User: A binder has to match both the nonpolar helical surfaces and the polar, partly charged loops at this site on the HTH luxR-type domain-containing protein from Hahella. How can a nanobody do that?

Target: MVTKGNDLPTVYRSAPAEDDLLPSLARLSGVPISIREAQTIGLWLCGLSAKESSQVLGLSPRTVETYRENIKNKFSITNKIKFFDLLIRNKLHIPLVLMGGSYITEYQSNHQDQPLQATG

Starting nanobody: QVQLVESGGGLVQAGGSLRLSCAASGSISSIVLMGWYRQAPGKERELVAAITGGGIIAYADSVKGRFTISRDNAKNTVYLQMNSLKPEDTAVYYCNFLVRESEGGRSGIYSYWGKGTPVTVSS

In silico complex, binder last:
């Protein structure tokens, strides 16, 4: 059988963690974190490249790279591994990964003819 | 082409345990995310647990401490160990793989779903 992706059950999942997530991220960073920045973090935790994330978010890859740098600066952390560890220790990785996975899934269901391009 | 085969669902009494498995067939270059979703009748599908290709694990609050996601990379298989089951865990459980594929000069990230495995928890 040759199938790429298949029909998905209907999903009406909003991103409810975003209401609690943004204030929690802001408390941790000490500055406001935008929804676009939170989405960027979630996709980053899921392992997407800047190019892949840009397709899901409707941004340029350069904009995503800028978001990633600005996010690290907001948390005063220059190392990705330490940043992810900070999120994990504070249990913020849970809603971020769930949000990121849901956004990727929704993107694929809406763009079945144009899959995300991997790096390379 | 990737196909997902789920197993392990069934009827169990409250407090019991089930172990779901989801095996991917076909060639997979790398895995971005493997997850378990569930959908109860008349309700929206929700993400229950996820594990990224880099090993980051996340659980929905409703299952944390009771469910454990794990993987066997050699078999491209993801598991969901469900302990201390409650009637509200009753749903059809679906696995989802987000995979990177490079085939025929095309590359991309593709989403694959299993057909679902019903889980019923009686009180």
């Amino acid at each position: 059988m040759v199938t790429k992706g298949n029909d998905l059950p209907t999903v009406y999942r909003s991103a409810p963690a975003e209401d609690d997530l943004l204030p929690s991220l802001a408390r941790l960073s000490g500055v406001p974190i935008s929804i676009r920045e939170a989405q960027t973090i979630g996709l980053w935790l899921c392992g997407l490249s800047a190019k892949e994330s840009s397709q899901v978010l409707g941004l340029s890859p350069r904009t995503v790279e800028t978001y990633r740098e600005n996010i690290k600066n907001k948390f005063s952390i220059t190392n990705k591994i330490k940043f992810f560890d900070l999120l994990i220790r504070n249990k913020l990785h849970i809603p971020l990964v769930l949000m990121g996975g849901s956004y990727i899934t929704e993107y694929q269901s809406n763009h079945q003819d144009q899959p995300l391009q991997a790096t390379g | 082409q990737v196909q997902l085969v789920e197993s392990g669902g069934g009827l169990v009494q409250a407090g019991g345990s089930l172990r779901l498995s989801c095996a991917a067939s076909g060639s997979i270059s790398s895995i971005v995310l493997m997850g378990w979703y569930r959908q109860a009748p008349g309700k929206e599908r929700e993400l229950v647990a996820a594990i990224t290709g880099g090993g980051i694990i996340a659980y929905a609050d409703s299952v944390k401490g009771r469910f454990t996601i794990s993987r066997d990379n050699a078999k491209n298989t993801v598991y969901l160990q469900m302990n201390s089951l409650k009637p509200e865990d009753t749903a059809v459980y679906y696995c989802n793989f987000l995979v990177r594929e490079s085939e025929g000069g095309r590359s991309g990230i593709y989403s694959y779903w299993g057909k679902g495995t019903p889980v019923t928890v009686s009180s």

Advisor: The starting design has no reliably predicted binding pose, so it offers few clues. Every structure and outcome here is computed, not measured. Each variant is compared with the template, the best design so far, and numbering runs sequentially along each chain.

User: Would you expect Y59F, in CDR2, to help this binder engage the target? Without a pose, the tyrosine's contacts are unknown.

Advisor: Yes, it is predicted to help, and this variant becomes the template. F59 grazes target I94 and L98. Dropping the hydroxyl may suit that nonpolar helical patch.

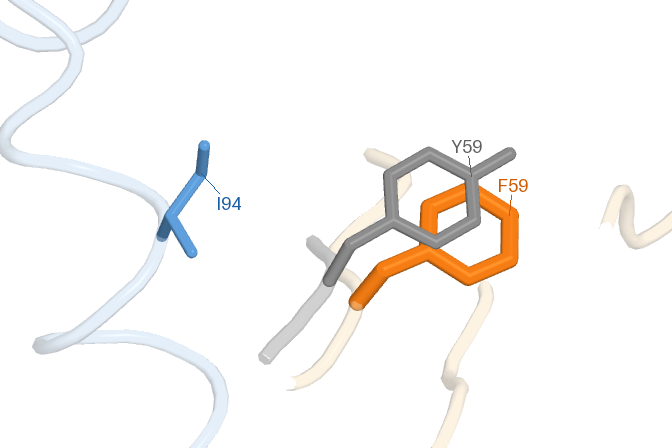
Y59F beside target I94, with the old side chain gray, the new one orange and target residues blue. Only one of the repeated predictions is pictured each time, with dashes for its possible hydrogen bonds; the text counts only contacts that most of the models share.

User: In CDR3, Y110 brushes target Q108. What is your verdict on Y110L: a help, a hindrance, or neither?

Advisor: A predicted hindrance, so Y110 stays. The variant has no dependable pose. The aromatic ring may matter, though its faint contact does not explain the loss.

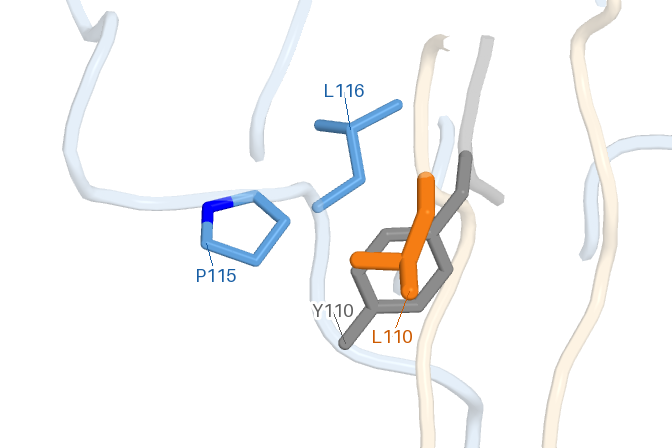
Y110L with target P115 and L116.

User: CDR1's V32 grazes target C46 and L48, while CDR3's R100 hydrogen-bonds to the target's G47 backbone and forms a salt bridge with its E52. Classify V32L plus R100G: enhancing, neutral, or detrimental?

Advisor: Detrimental to predicted binding, with no convincing pose. Losing arginine's polar bonds is a plausible cause, but this pair cannot separate the two mutations.

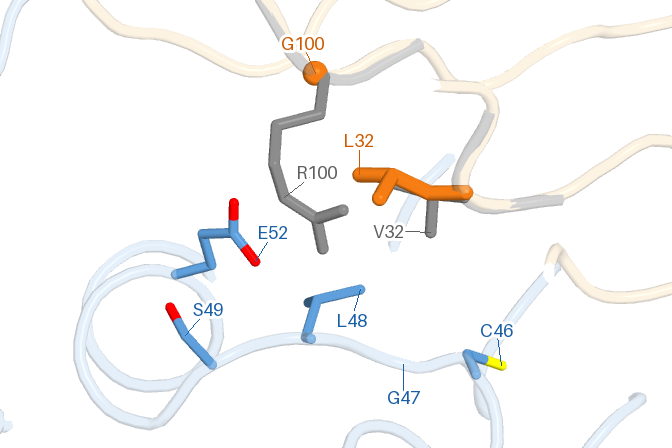
V32L and R100G laid onto the template's pose, near target C46, G47, L48 and E52.

User: Would you expect R100A alone to help, replacing that partner of target G47 and E52?

Advisor: No, it is expected to hinder engagement, and the template stands. Again no clear pose emerges. Alanine's methyl group can make neither bond, which suggests that arginine helps anchor CDR3.

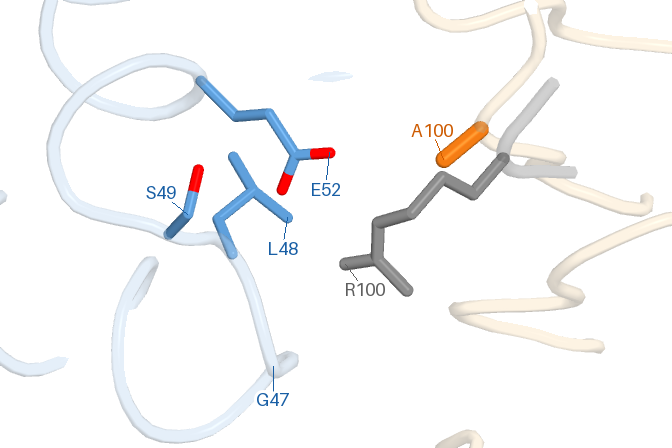
R100A laid onto the template's pose, near target G47, L48, S49 and E52.

User: G108 in CDR3 has no lasting target contact. Is G108F a help, a hindrance, or neither?

Advisor: Neither, really, in the prediction, so it is not kept. F108 rests against target P115 and Q117, and the pose shifts. Binder S107 and I109 gain backbone hydrogen bonds to target A118 and L116 respectively, with I109 also packing there. Binder N96 loses its hydrogen bond to target T105, perhaps offsetting those gains.

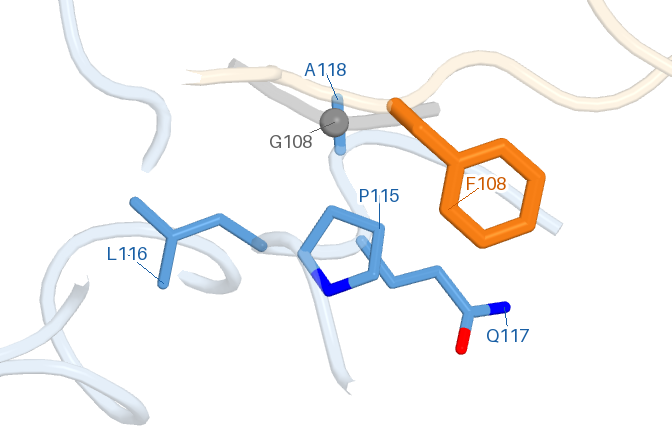
G108F beside target P115 through A118.

User: How would you classify A50L, F59S and G108F together? In CDR2, A50 has no steady contact and F59 skims target I94 and L98; G108 still lacks a partner.

Advisor: Strongly enhancing for predicted affinity, and all three enter the template. L50 packs against target V97 and L98, S59 keeps the light contacts, and F108 meets target P115 and Q117. In the shifted pose, binder T52 reaches target C46, binder I56 reaches target I88, and binder S107 bonds to the target's A118 backbone, while the N96 bond is again lost.

Leucine plausibly fills a nonpolar gap that alanine cannot span. G108F alone is neutral, but neither of the others is isolated, so the credit belongs to the combination.

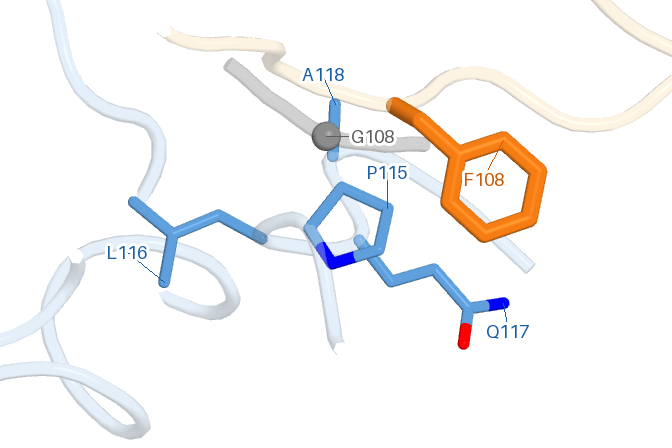
G108F, one of this variant's mutations, beside target P115 through A118.

User: CDR3's S111 lightly touches target K4, G5, N6 and Q108. Should S111T help?

Advisor: No, modelled engagement seems unaffected, and serine stays. Threonine hydrogen-bonds to target Q108 and packs against it, but the closer contact brings no evident benefit.

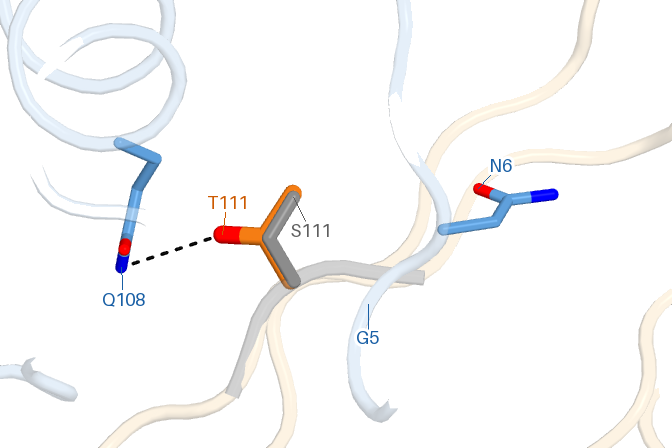
S111T with target G5, N6 and Q108.

User: L33 in CDR1 just reaches target C46, G101 and I104. What is your verdict on L33F?

Advisor: A large predicted hindrance. F33 presses against target G101 and I104, and binder I109 gains packing with target L116. Those added contacts do not explain the loss; possibly the rigid ring is too bulky to sit comfortably against the helix.

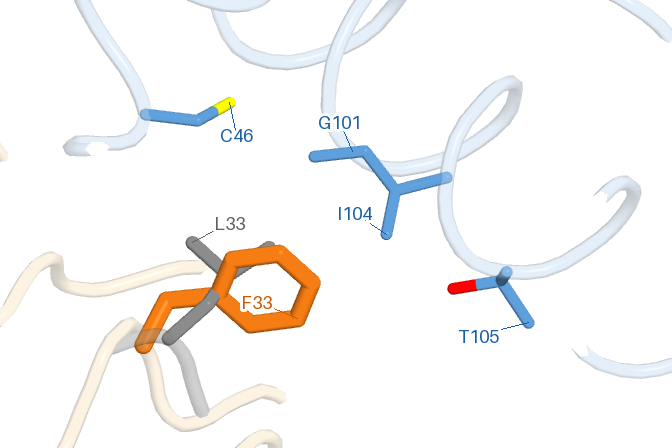
L33F among target C46, G101, I104 and T105.

User: CDR3's R106 brushes target Q117 and T119. Is R106A enhancing, neutral, or detrimental?

Advisor: Neutral, as computed, so the template stands. Alanine keeps both faint contacts, although binder T52 loses its packing with target C46. The long, charged side chain appears to contribute little here.

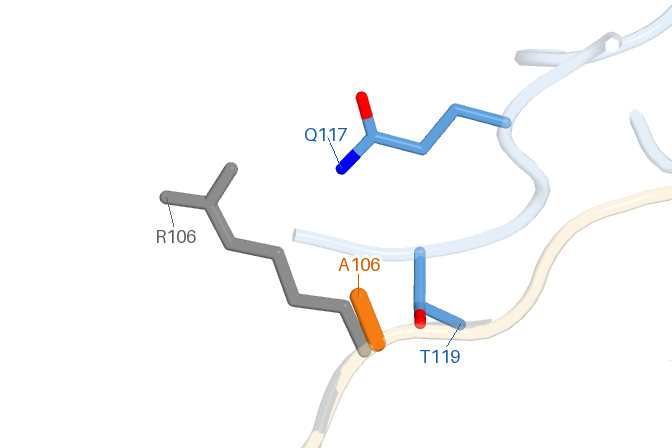
R106A with target Q117 and T119.

User: Within CDR3, R100 bonds to target G47 and E52 and lies against target A118, S111 skims target K4 through N6 and Q108, and Y112 rests on target G5. Would R100F, S111G and Y112F help together?

Advisor: No, they are predicted to hinder engagement severely, leaving no reliable pose. Phenylalanine cannot supply arginine's polar bonds, consistent with R100A, though the other mutations may add to the damage.

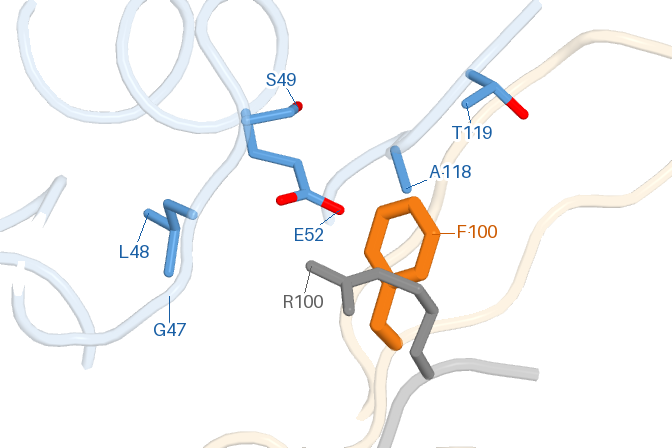
R100F laid onto the template's pose, near target G47, E52 and A118.

User: Binder L33 grazes target C46, G101 and I104, and binder L50 sits against target V97 and L98. Your verdict on L33N with L50R?

Advisor: A major hindrance in the prediction, with no settled pose. Burying an amide and a charge against a largely nonpolar surface is probably costly, although either mutation could dominate.

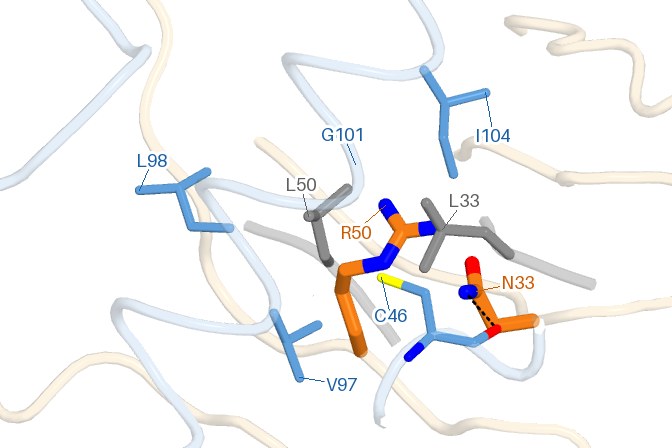
L50R and L33N with target C46, V97, L98, G101 and I104.

User: CDR1's I31 has no steady partner. CDR3's I109 packs against target E52 and shares a backbone hydrogen bond with target L116. Classify I31A plus I109L.

Advisor: Enhancing for modelled affinity, and both join the template. A31 still has no steady contact, while L109 keeps the backbone bond and nestles against target L48, E52 and L116. Leucine branches farther from the backbone and may fit better, though a contribution from I31A cannot be excluded.

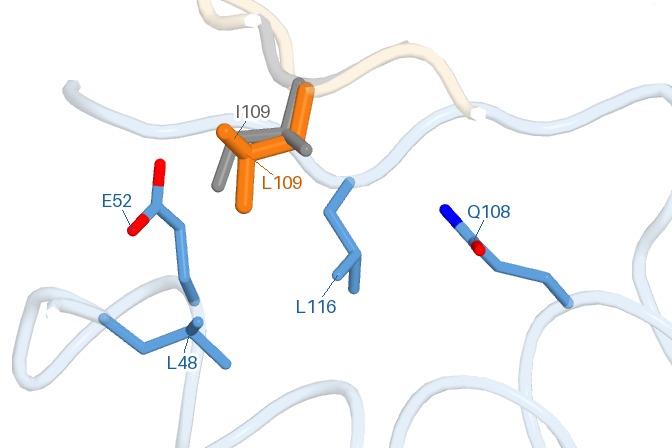
I109L among target L48, E52, Q108 and L116.

User: E103 in CDR3 forms a salt bridge with target K4. Would you expect E103D to help?

Advisor: No, predicted engagement is about the same, and E103 stays. The shorter aspartate loses the bridge. Binder Y110 also loses its packing with target K4, and binder W113 its backbone hydrogen bond to target N6. These contacts appear dispensable in this setting.

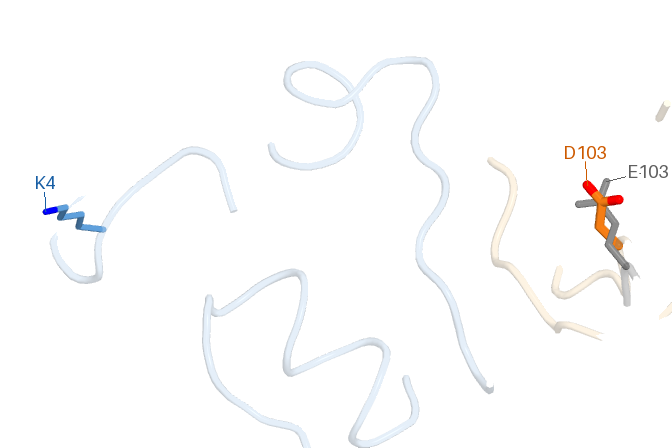
E103D beside target K4.

User: CDR2's I56 lies against target I88 and H93, and CDR3's S107 pairs backbones with target A118. Are I56V and S107R together a help, a hindrance, or neither?

Advisor: A hindrance to computed binding. V56 retains target H93 but loses I88, while R107 preserves the backbone bond. Reduced nonpolar contact may be responsible, but so may arginine's bulk or charge.

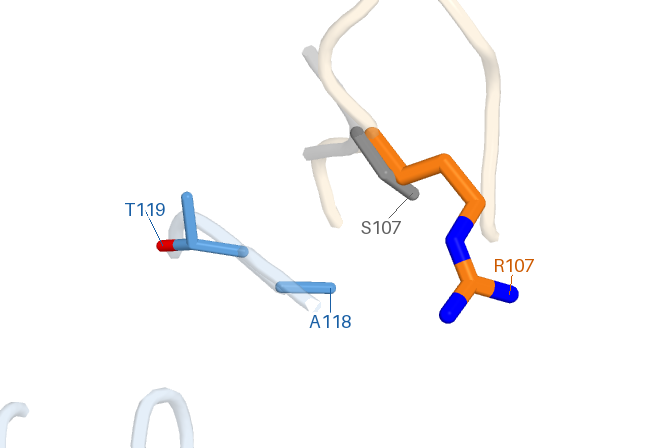
S107R with target A118 and T119.

User: Binder R106 now only grazes target Q117. How would you classify R106K?

Advisor: Neutral for predicted affinity, so it is not adopted. Lysine brushes target Q117 and T119. As with alanine, the result suggests a tolerant position at the interface's edge.

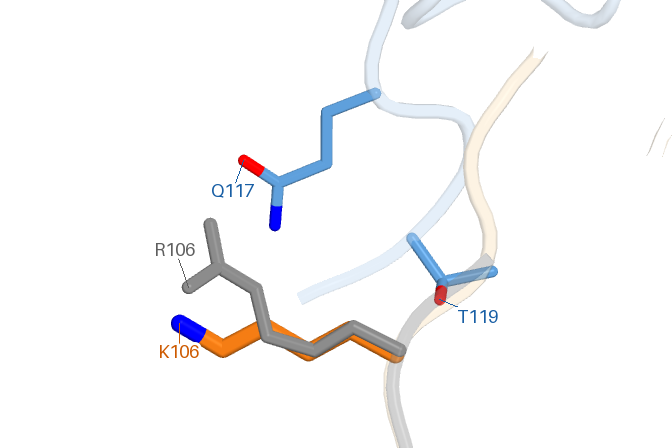
R106K with target Q117 and T119.

User: Would combining E103D and R106K help, given the template's salt bridge to target K4 and light contact with target Q117?

Advisor: No, modelled engagement seems unaffected, and the template stands. D103 has no lasting contact, and K106 skims target Q117 and T119. The pair behaves like each mutation alone, suggesting that neither position bears much load.

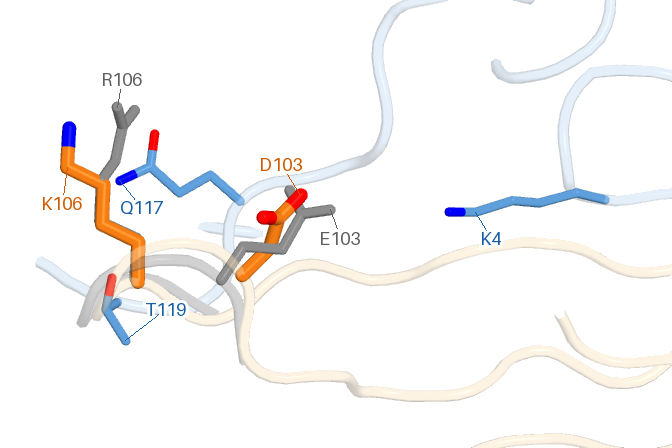
R106K and E103D with target K4, Q117 and T119.

User: Binder L33 now packs against target C46, and binder Y112 against target K4 and G5. Binder L109 contacts target L48, E52 and L116. What is your verdict on L33K, L109G and Y112W?

Advisor: A severe predicted hindrance, without a trustworthy pose. Lysine brings charge to a nonpolar contact, glycine removes packing and loosens the backbone, and tryptophan needs more room. Any of these could contribute.

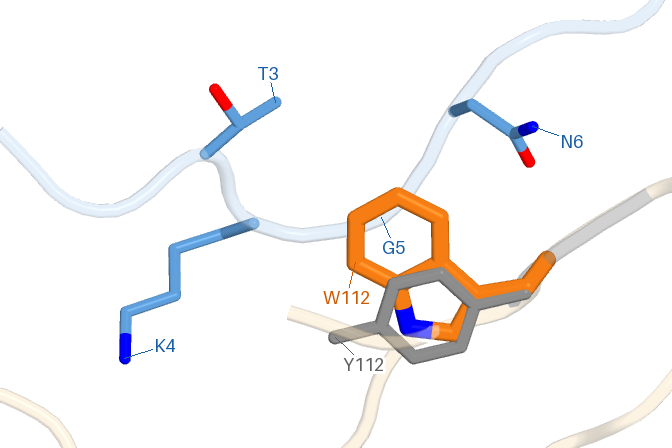
Y112W laid onto the template's pose, near target T3 through N6.

User: CDR2's T52 rests on target C46. In CDR3, E101 forms a salt bridge with target K4, and F108 lies against target P115 and Q117. Classify T52V, E101L and F108L together.

Advisor: Strongly detrimental to expected affinity. V52 and L108 keep their partners, but L101 has no steady contact, and binder S111 loses the hydrogen bond it makes to target Q108 in this template. The missing salt bridge is a reasonable suspect, though no variant isolates it.

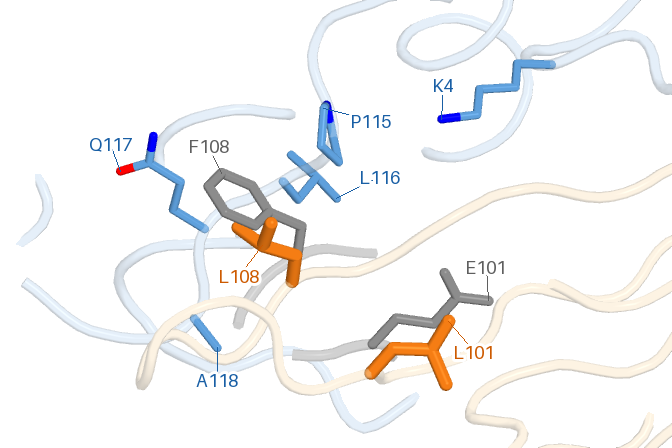
F108L and E101L with target K4 and P115 through A118.

User: Which design is best overall?

Advisor: The one carrying I31A, A50L, Y59S (by way of Y59F), G108F and I109L. Its predicted binding is far better than the starting design's, and its interface is modelled with confidence.

Final nanobody: QVQLVESGGGLVQAGGSLRLSCAASGSISSAVLMGWYRQAPGKERELVALITGGGIIASADSVKGRFTISRDNAKNTVYLQMNSLKPEDTAVYYCNFLVRESEGGRSFLYSYWGKGTPVTVSS

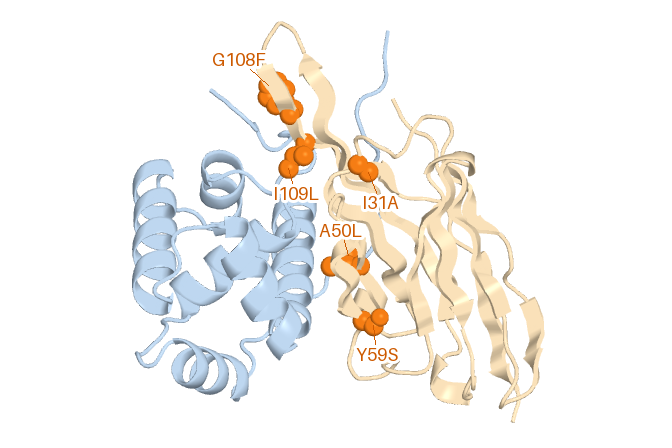
The whole final complex, with the target pale blue, the binder pale orange and side chains that differ from the start as orange spheres.

User: What does this target want from a binder?

Advisor: The predictions favor aliphatic side chains against its helices: binder L50 on target V97 and L98, binder I56 on target I88 and H93, and binder L33 on target C46. The framework adds contacts, including L47 with target L98, and Y37 and W113 with target T105.

In CDR3, they favor arginine at 100 for target G47 and E52, and tyrosine over leucine at 110, both supported by single mutations. Binder S107, F108 and L109 follow the target's P115 to A118 loop through packing and backbone hydrogen bonds, while acidic E101 pairs with target K4. The preferences at binder positions 50, 56, 101, 108 and 109 rest on combined mutations and are less certain. Positions 103, 106 and 111 tolerate the substitutions tried there singly.

The predictions argue against removing R100 or placing phenylalanine at 33 and, more tentatively, against polar or charged residues at 33 and 50 or glycine at 109. They favor side chains of fitting size and chemistry, since extra contacts alone do not reliably improve a design.